Design review of a minibinder against a Mycenaceae GSKIP domain-containing protein

The target is a GSKIP domain-containing protein from Mycenaceae, with the sequence: MSTFCADELQHVLAEESSASSIGPFRLTSSGSLSATASVTLLEGQTILINLTTEGYSIIPGGQQKDISGETIVSPTGPTFESIEQLLTSVSTMYEKRRQEALIRALERICAN

The starting design is a 67-residue minibinder: SEAERLADKLIKEGAKEAVKKGMTADEGITKLVEKHPKLFRKVGALKVLKKFLKYYEEAVKEYEANN

Here is the predicted structure of the unmutated complex.
Amino acid sequence: MSTFCADELQHVLAEESSASSIGPFRLTSSGSLSATASVTLLEGQTILINLTTEGYSIIPGGQQKDISGETIVSPTGPTFESIEQLLTSVSTMYEKRRQEALIRALERICAN
Amino acid sequence: SEAERLADKLIKEGAKEAVKKGMTADEGITKLVEKHPKLFRKVGALKVLKKFLKYYEEAVKEYEANN
């Protein structure tokens, strides 16, 4: 159950959740050198994030069915080198929350 | 970067050790990272994973060639 990719995906998502830059997340599967997690964005939508040797990617599996009935459960689109890059690509509220955190950190330095 | 050079050496050695001990790649990288958590956090998990798998596959080939 505990694998490197599962541990890493859990770690980075827990950090983002504790920073209130994403909503709830849950590991959904793990395998040899791979892991998938469900993440609810601050916008309210839920995405599936996959981590493999190629990087972080979004799996359209939660929305995987097209009208023809073909089920697609594979990562498509770009891979990212970090969870931050992935979240920035799909969540405007993530970016705003990061900017707010930076501003607050700078305000603490300047106020003291 | 010095941190990347040290990490590369440790990953290569750790991959060889994992193969010698009959560990899977996942078991091997997990154990390696546990020994040097600050270093590998600095280098980045994806880079560590890619390098480890590369060296692990090479080590498997060398092991099979010699045994």
């Amino acid at each position: 159950m505990s694998t490197f990719c599962a541990d890493e995906l859990q770690h980075v998502l827990a950090e983002e959740s504790s920073a209130s830059s994403i909503g709830p997340f849950r590991l959904t599967s793990s395998g040899s050198l791979s892991a998938t997690a469900s993440v609810t964005l601050l916008e309210g939508q839920t995405i599936l994030i996959n981590l493999t040797t190629e990087g972080y990617s979004i799996i359209p599996g939660g929305q995987q069915k097209d009208i023809s009935g073909e089920t697609i459960v594979s990562p498509t689109g770009p891979t990212f080198e970090s969870i931050e890059q992935l979240l920035t690509s799909v969540s405007t509220m993530y970016e705003k929350r990061r900017q707010e955190a930076l501003i607050r950190a700078l305000e603490r330095i300047c106020a003291n | 970067s010095e941190a990347e050079r040290l990490a590369d050496k440790l990953i290569k050695e750790g991959a060889k050790e994992a193969v010698k001990k009959g560990m899977t790649a996942d078991e091997g990288i997990t154990k390696l990272v546990e020994k040097h958590p600050k270093l590998f956090r600095k280098v980045g998990a994806l880079k560590v994973l890619k390098k480890f798998l590369k060296y692990y596959e090479e080590a498997v080939k060398e092991y099979e060639a010699n045994n």

All structures here are computer models, and every effect on binding is predicted from them, not measured.

The first step is A25T+L53F. On binder helix 2, A25 grazes target L33, while L53 on helix 4 rests against target L33 and T53. The pair ranks worse than the starting design. The variant has no reliable placement on the target. Both edits add bulk near target L33, so crowding is plausible, but neither can be blamed alone.

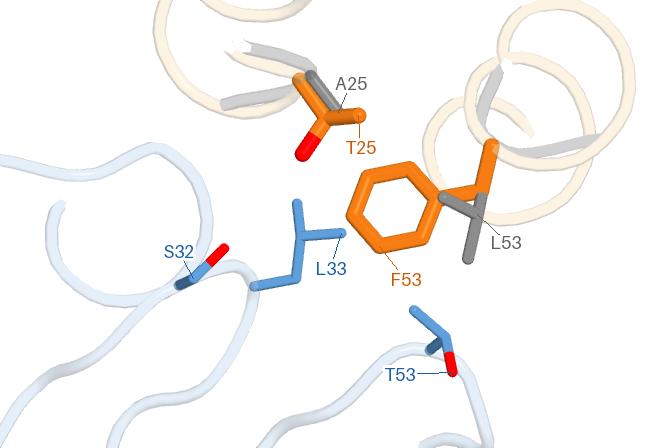
A25T+L53F is overlaid on the earlier pose near target S32, L33 and T53, with old side chains gray, new ones orange and target residues blue. Dashes in these pictures mark polar contacts in a single prediction; some don't hold up in repeat predictions, and the text doesn't count them.

T30E changes a helix 2 threonine in light contact with target T3 and F4. The calculation disfavors it and leaves the binding position uncertain. A longer, negatively charged side chain may be poorly suited to the neighborhood of target D7.

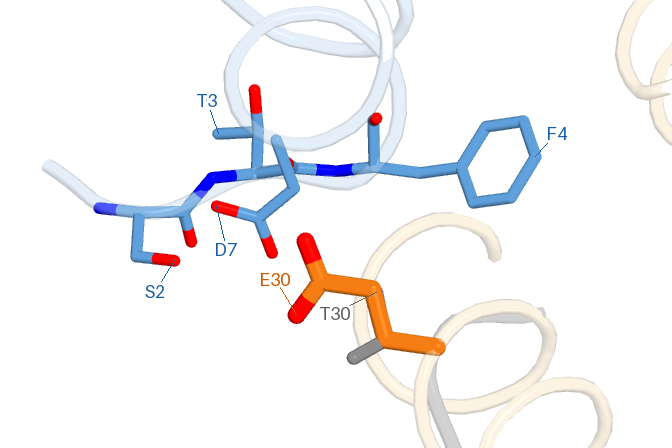
T30E is overlaid on the earlier pose beside target S2, T3, F4 and D7.

Next comes R41S+K50Q. R41, on binder helix 3, forms a salt bridge with target E8 and lies against H11, while K50 on helix 4 only brushes target T53 and E54. The ranking is essentially unchanged, and the starting design is retained. S41 makes no lasting contact, whereas Q50 hydrogen-bonds to the backbone of target T53. A loss and a gain may cancel, or both may matter little.

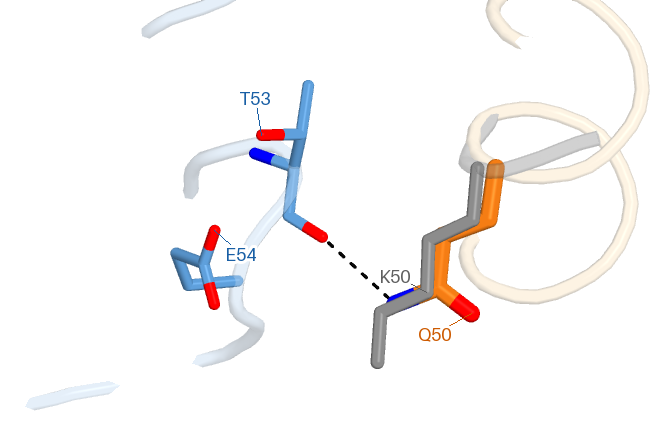
K50Q is shown with target T53 and E54.

I29P replaces a helix 2 isoleucine that packs against target F4. The modelled interface deteriorates sharply, and no dependable arrangement of the complex emerges. Proline lacks the backbone hydrogen needed for helical hydrogen bonding, so it probably distorts the helix facing F4.

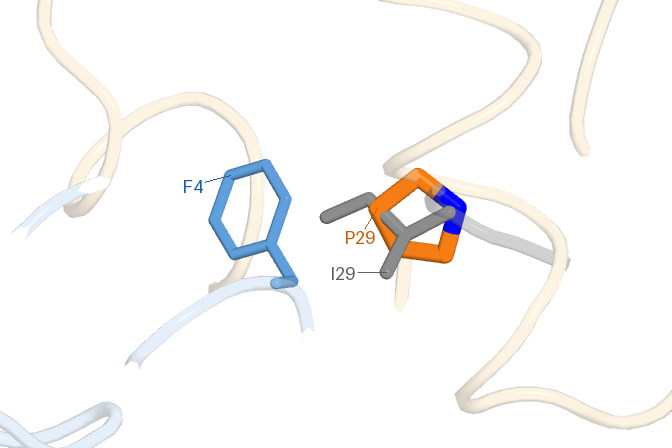
I29P is shown with target F4.

I29Y puts an aromatic ring at the same contact with target F4. It ranks far worse than the starting design. The model cannot place the variant with confidence, perhaps because tyrosine is too large for the space beside the target's ring.

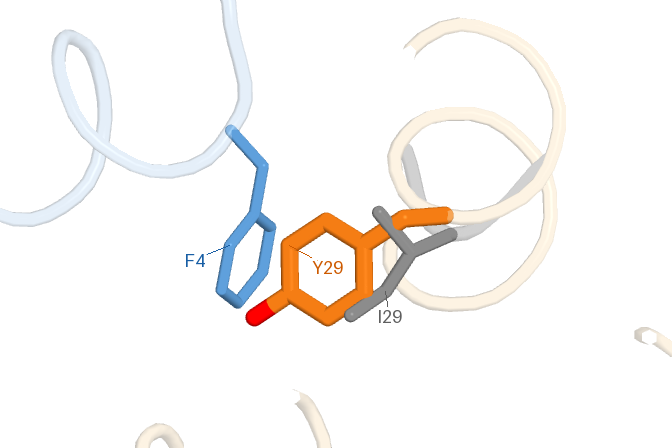
I29Y is overlaid on the earlier pose next to target F4.

On binder helix 4, L49 sits against target F4 and T53, and L49I swaps it for its isomer. The edit is strongly disfavored, with no trustworthy pose. Size and hydrophobicity are preserved, which points to shape: isoleucine branches closer to the backbone and may not fill the same space.

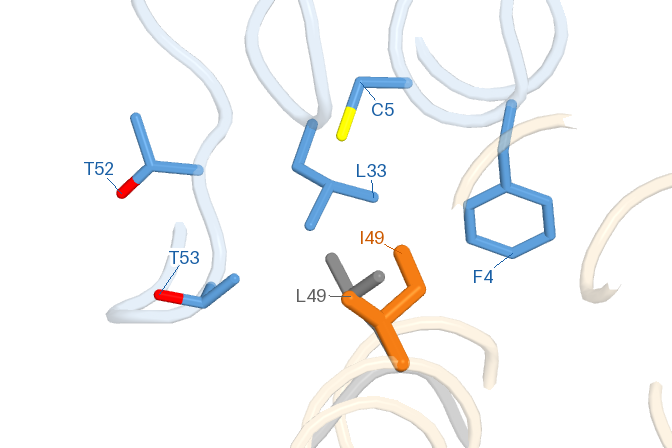
L49I is overlaid on the earlier pose among target F4, C5, L33, T52 and T53.

K50R, again made on the starting design, changes the lysine that skims target T53 and E54. The modelled interface improves greatly, and this becomes the best design so far. R50 hydrogen-bonds to the backbone of target T53 and E54 and forms a salt bridge with target E81. The charge is the same as before, so the likely advantage is arginine's reach and its broad guanidinium group, which can engage several oxygen atoms at once.

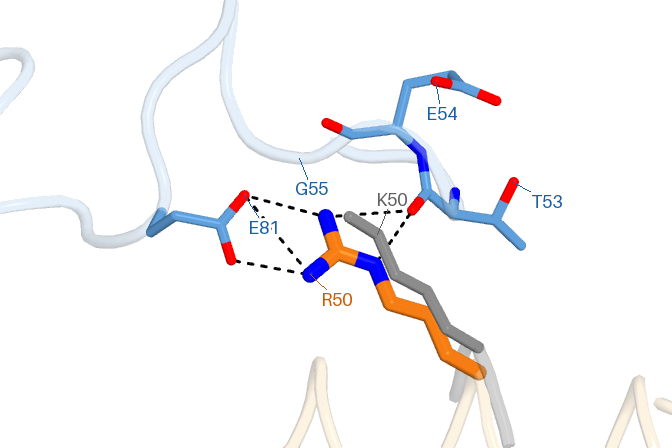
K50R is shown with target T53, E54, G55 and E81.

With R50 carried forward, L49Y alters the leucine lying against target F4 and T53. The variant ranks far worse and finds no convincing position on the target. A rigid ring tipped with a polar hydroxyl is probably hard to bury here.

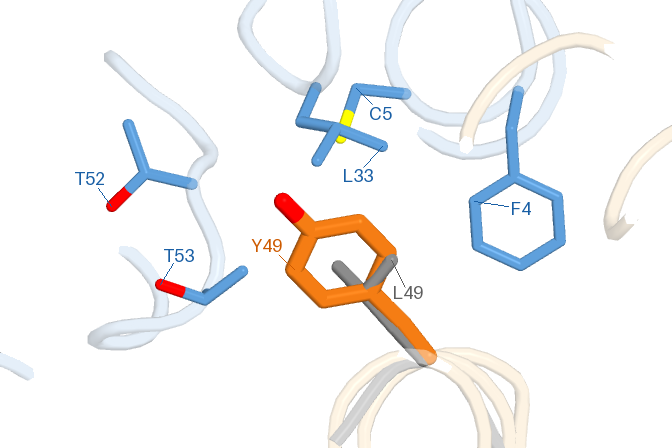
L49Y is superimposed on the earlier pose with target F4, C5, L33, T52 and T53.

L49A instead trims that leucine to a methyl group. The calculation strongly disfavors it, and the pose is again unresolved. Alanine suits a helix well, so the likelier cause is lost hydrophobic packing against target F4 and T53.

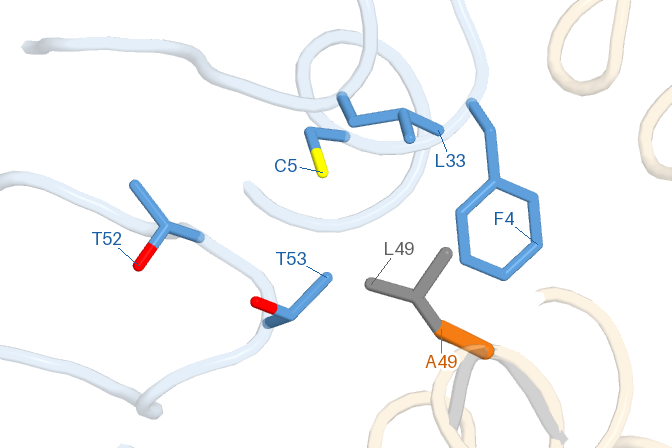
L49A is superimposed on the earlier pose with target F4, C5, L33, T52 and T53.

The next step, E34K+F52Y, changes residues on binder helices 2 and 4 that have no consistent contact with the target. It ranks better, and both edits join R50 in the best design so far. K34 just reaches target D7, Y52 still makes no steady contact, and binder T30 gains a hydrogen bond to the backbone of target F4. Reversing a negative charge near D7 may help, or Y52 may adjust the binder's own packing, but their contributions cannot be separated.

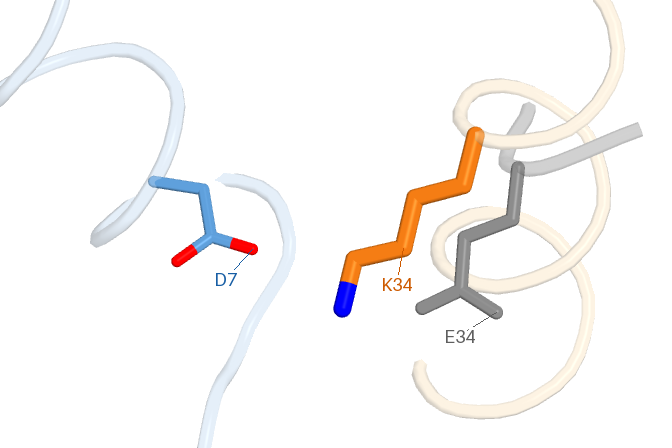
E34K is shown with target D7.

A45L+L49F enlarges two helix 4 residues: A45, which touches target F4 and E8, and L49, which touches target F4 and T53. The modelled interface deteriorates badly. L45 keeps only the E8 contact, while F49 spreads across target F4, C5, L33, T52 and T53, and binder L46 picks up target T53. Meanwhile binder D26 loses its packing and backbone hydrogen bond with target L33, and binder T30 loses its bond to target F4. The added bulk appears to shift helix 2 out of position.

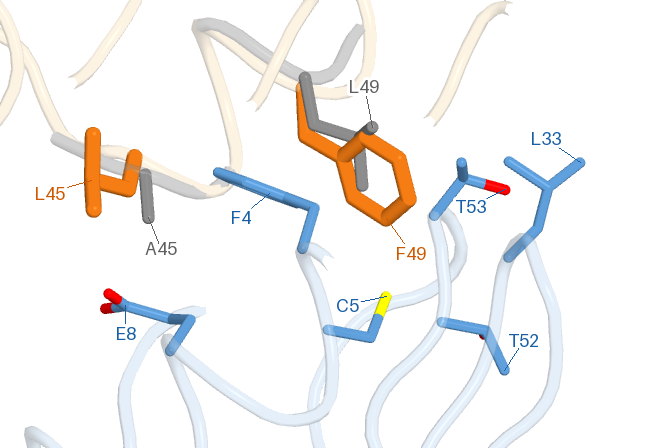
A45L+L49F is shown with target F4, C5, E8, L33, T52 and T53.

R50G removes the side chain that bonds to the backbone of target T53 and E54 and pairs with E81. It ranks far worse than the best design so far. G50 has no stable contact, and binder L46 comes away from target Y56, although binder R41 gains a hydrogen bond to target H11. Losing arginine's polar network is the likely cost, perhaps compounded by glycine's tendency to loosen a helix.

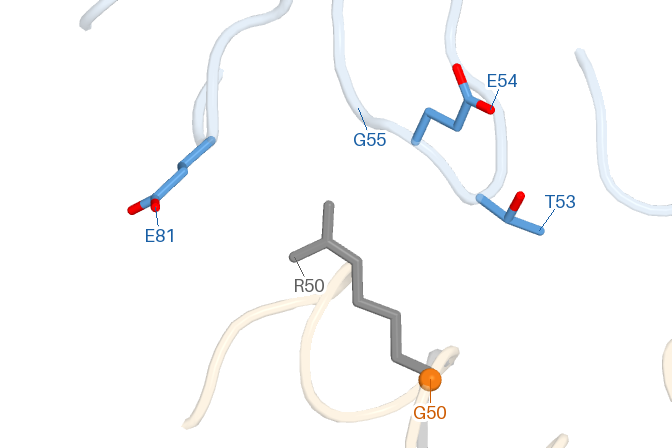
R50G is shown with target T53, E54, G55 and E81.

L49F now appears alone, at the leucine's contact with target F4 and T53. It is disfavored by the calculation. F49 again meets target F4, C5, L33, T52 and T53, binder L46 gains target T53, and binder D26 and T30 suffer the same losses as with A45L+L49F. Phenylalanine is therefore enough to cause that rearrangement, and its wider contact apparently does not repay the lost hydrogen bonds. The pair's larger drop suggests that A45L adds a penalty of its own.

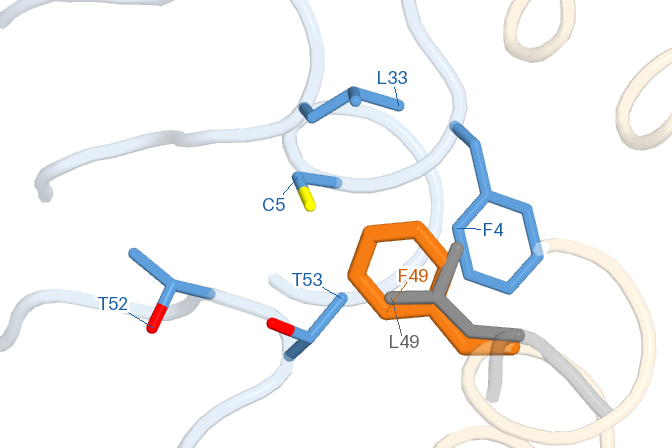
L49F is shown with target F4, C5, L33, T52 and T53.

T30I+L49Y replaces both the threonine bonded to the backbone of target F4 and the leucine against target F4 and T53. The result ranks far worse, with no well-defined complex. Isoleucine has no hydroxyl to make the bond, but L49Y was already strongly disfavored alone, so the effect of T30I remains unknown.

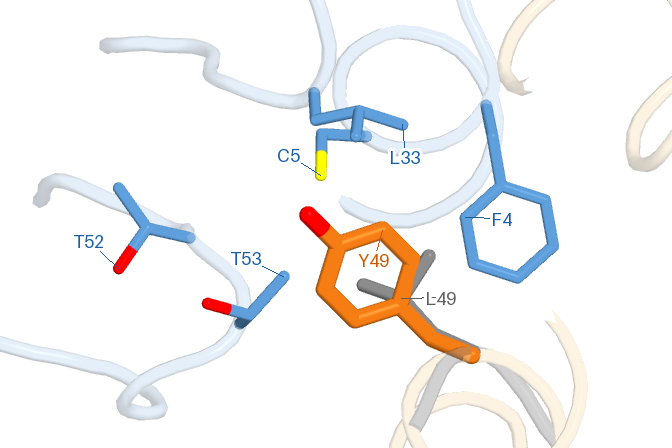
L49Y, from T30I+L49Y, is overlaid on the earlier pose with target F4, C5, L33, T52 and T53.

D26Y+V33F changes two positions on helix 2. Binder D26 lies against target T3 and L33 and hydrogen-bonds to the backbone of target F4 and L33, while binder V33 touches target F4. The modelled interface deteriorates severely, leaving the binder's placement uncertain. Tyrosine probably cannot reproduce aspartate's close backbone bonds, and phenylalanine may crowd F4. Either edit or both could be responsible.

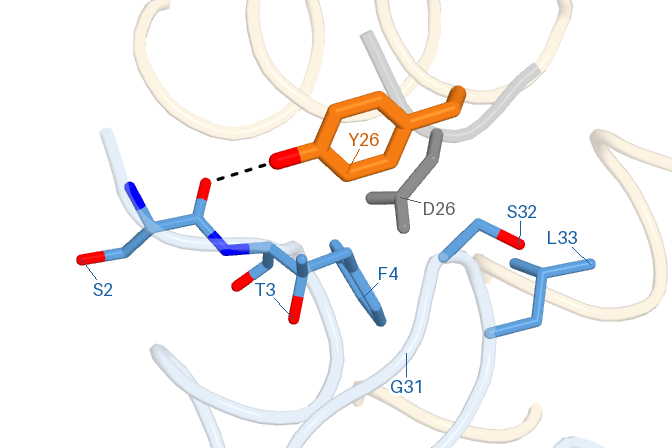
D26Y is shown with target S2, T3, F4, G31, S32 and L33.

R50K restores lysine where arginine engages target T53, E54 and E81. The reversion ranks worse. K50 only grazes T53 and E54, without the hydrogen bonds or the salt bridge, which supports the view that positive charge alone is insufficient here.

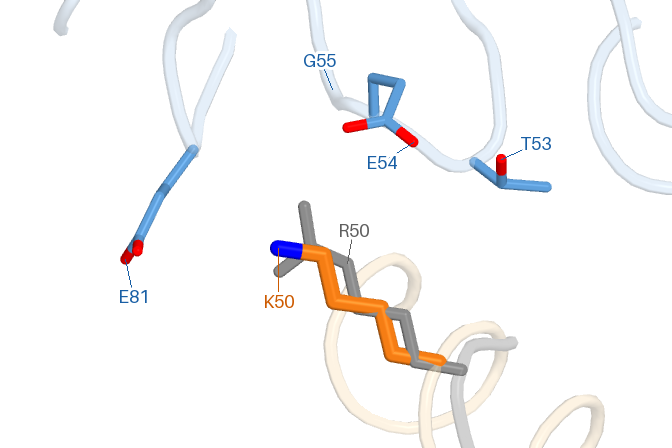
R50K is shown with target T53, E54, G55 and E81.

I29V shortens the isoleucine against target F4 by one carbon. The calculation favors it, and V29 is carried into the best design so far. Valine still contacts F4, so the contacts do not explain the gain. Possibly the smaller side chain lets helix 2 settle more comfortably against the ring.

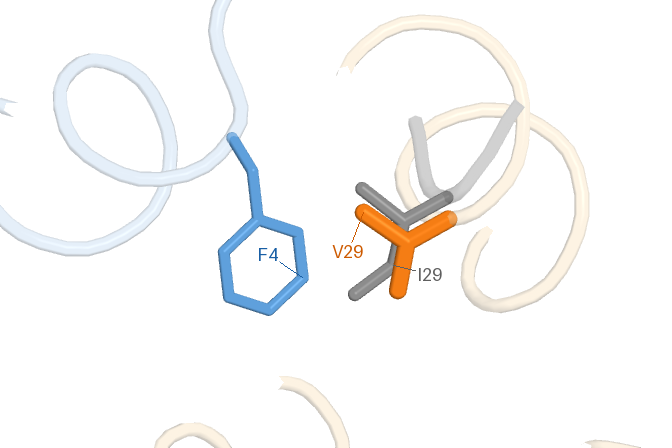
I29V is shown with target F4.

L49K introduces a charge where leucine meets target F4 and T53. It ranks far worse, and the model offers no credible pose. Burying lysine's charged tip in a largely hydrophobic contact is probably costly.

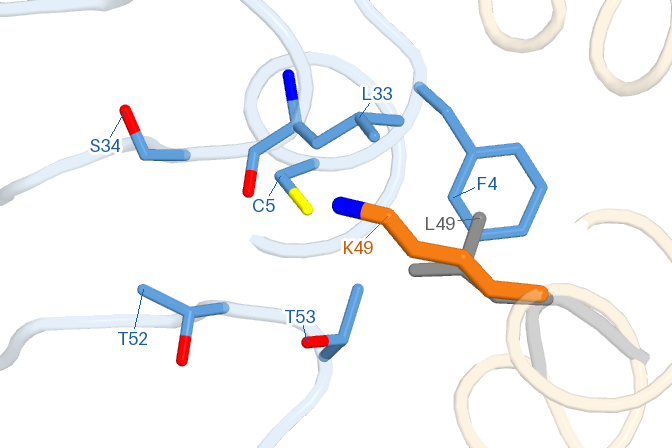
L49K is overlaid on the earlier pose with target F4, C5, L33, S34, T52 and T53.

The best design overall carries I29V+E34K+K50R+F52Y, ranks far better than the start and has a confidently predicted interface. Its sequence is: SEAERLADKLIKEGAKEAVKKGMTADEGVTKLVKKHPKLFRKVGALKVLRKYLKYYEEAVKEYEANN

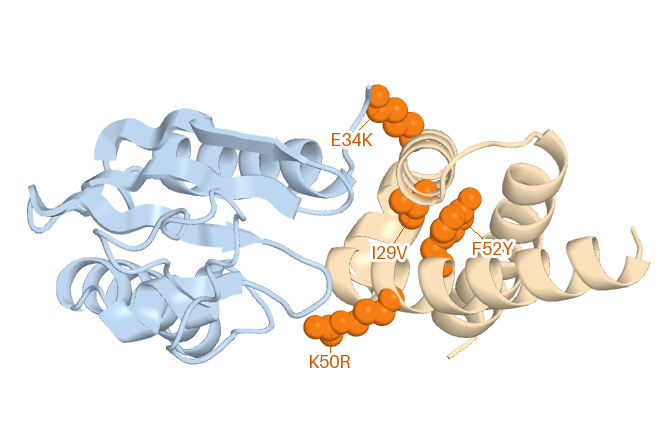
The final complex is shown with the target pale blue, the binder pale orange and side chains that differ from the start as orange spheres.

The predictions favor a binder that surrounds target F4 with closely fitting aliphatic side chains, here V29, V33, A45 and L49. Position 49 prefers leucine over isoleucine, alanine, phenylalanine, tyrosine and lysine, and position 29 does best with valine. Beside this core, binder L46 covers target G55, Y56 and E81, and binder L53 lies against target L33 and T53.

They also favor polar side chains that reach the target's backbone. The clearest case is arginine at position 50, which bonds to target T53 and E54 while pairing with E81. On helix 2, the short side chain of D26 bonds to the backbone of target F4 and L33, and that of T30 to the backbone of F4. Binder R41 meets target E8 and H11, and binder E27 touches target M1, though neither is shown to be necessary. Binder K34 and Y52 are supported only as a pair.

The calculation argues against proline at position 29, glycine or lysine at 50, glutamate at 30, and aromatic bulk or buried charge beside target F4. Extra contact is predicted to be a poor trade when it costs helix 2 some of its hydrogen bonds to the target backbone.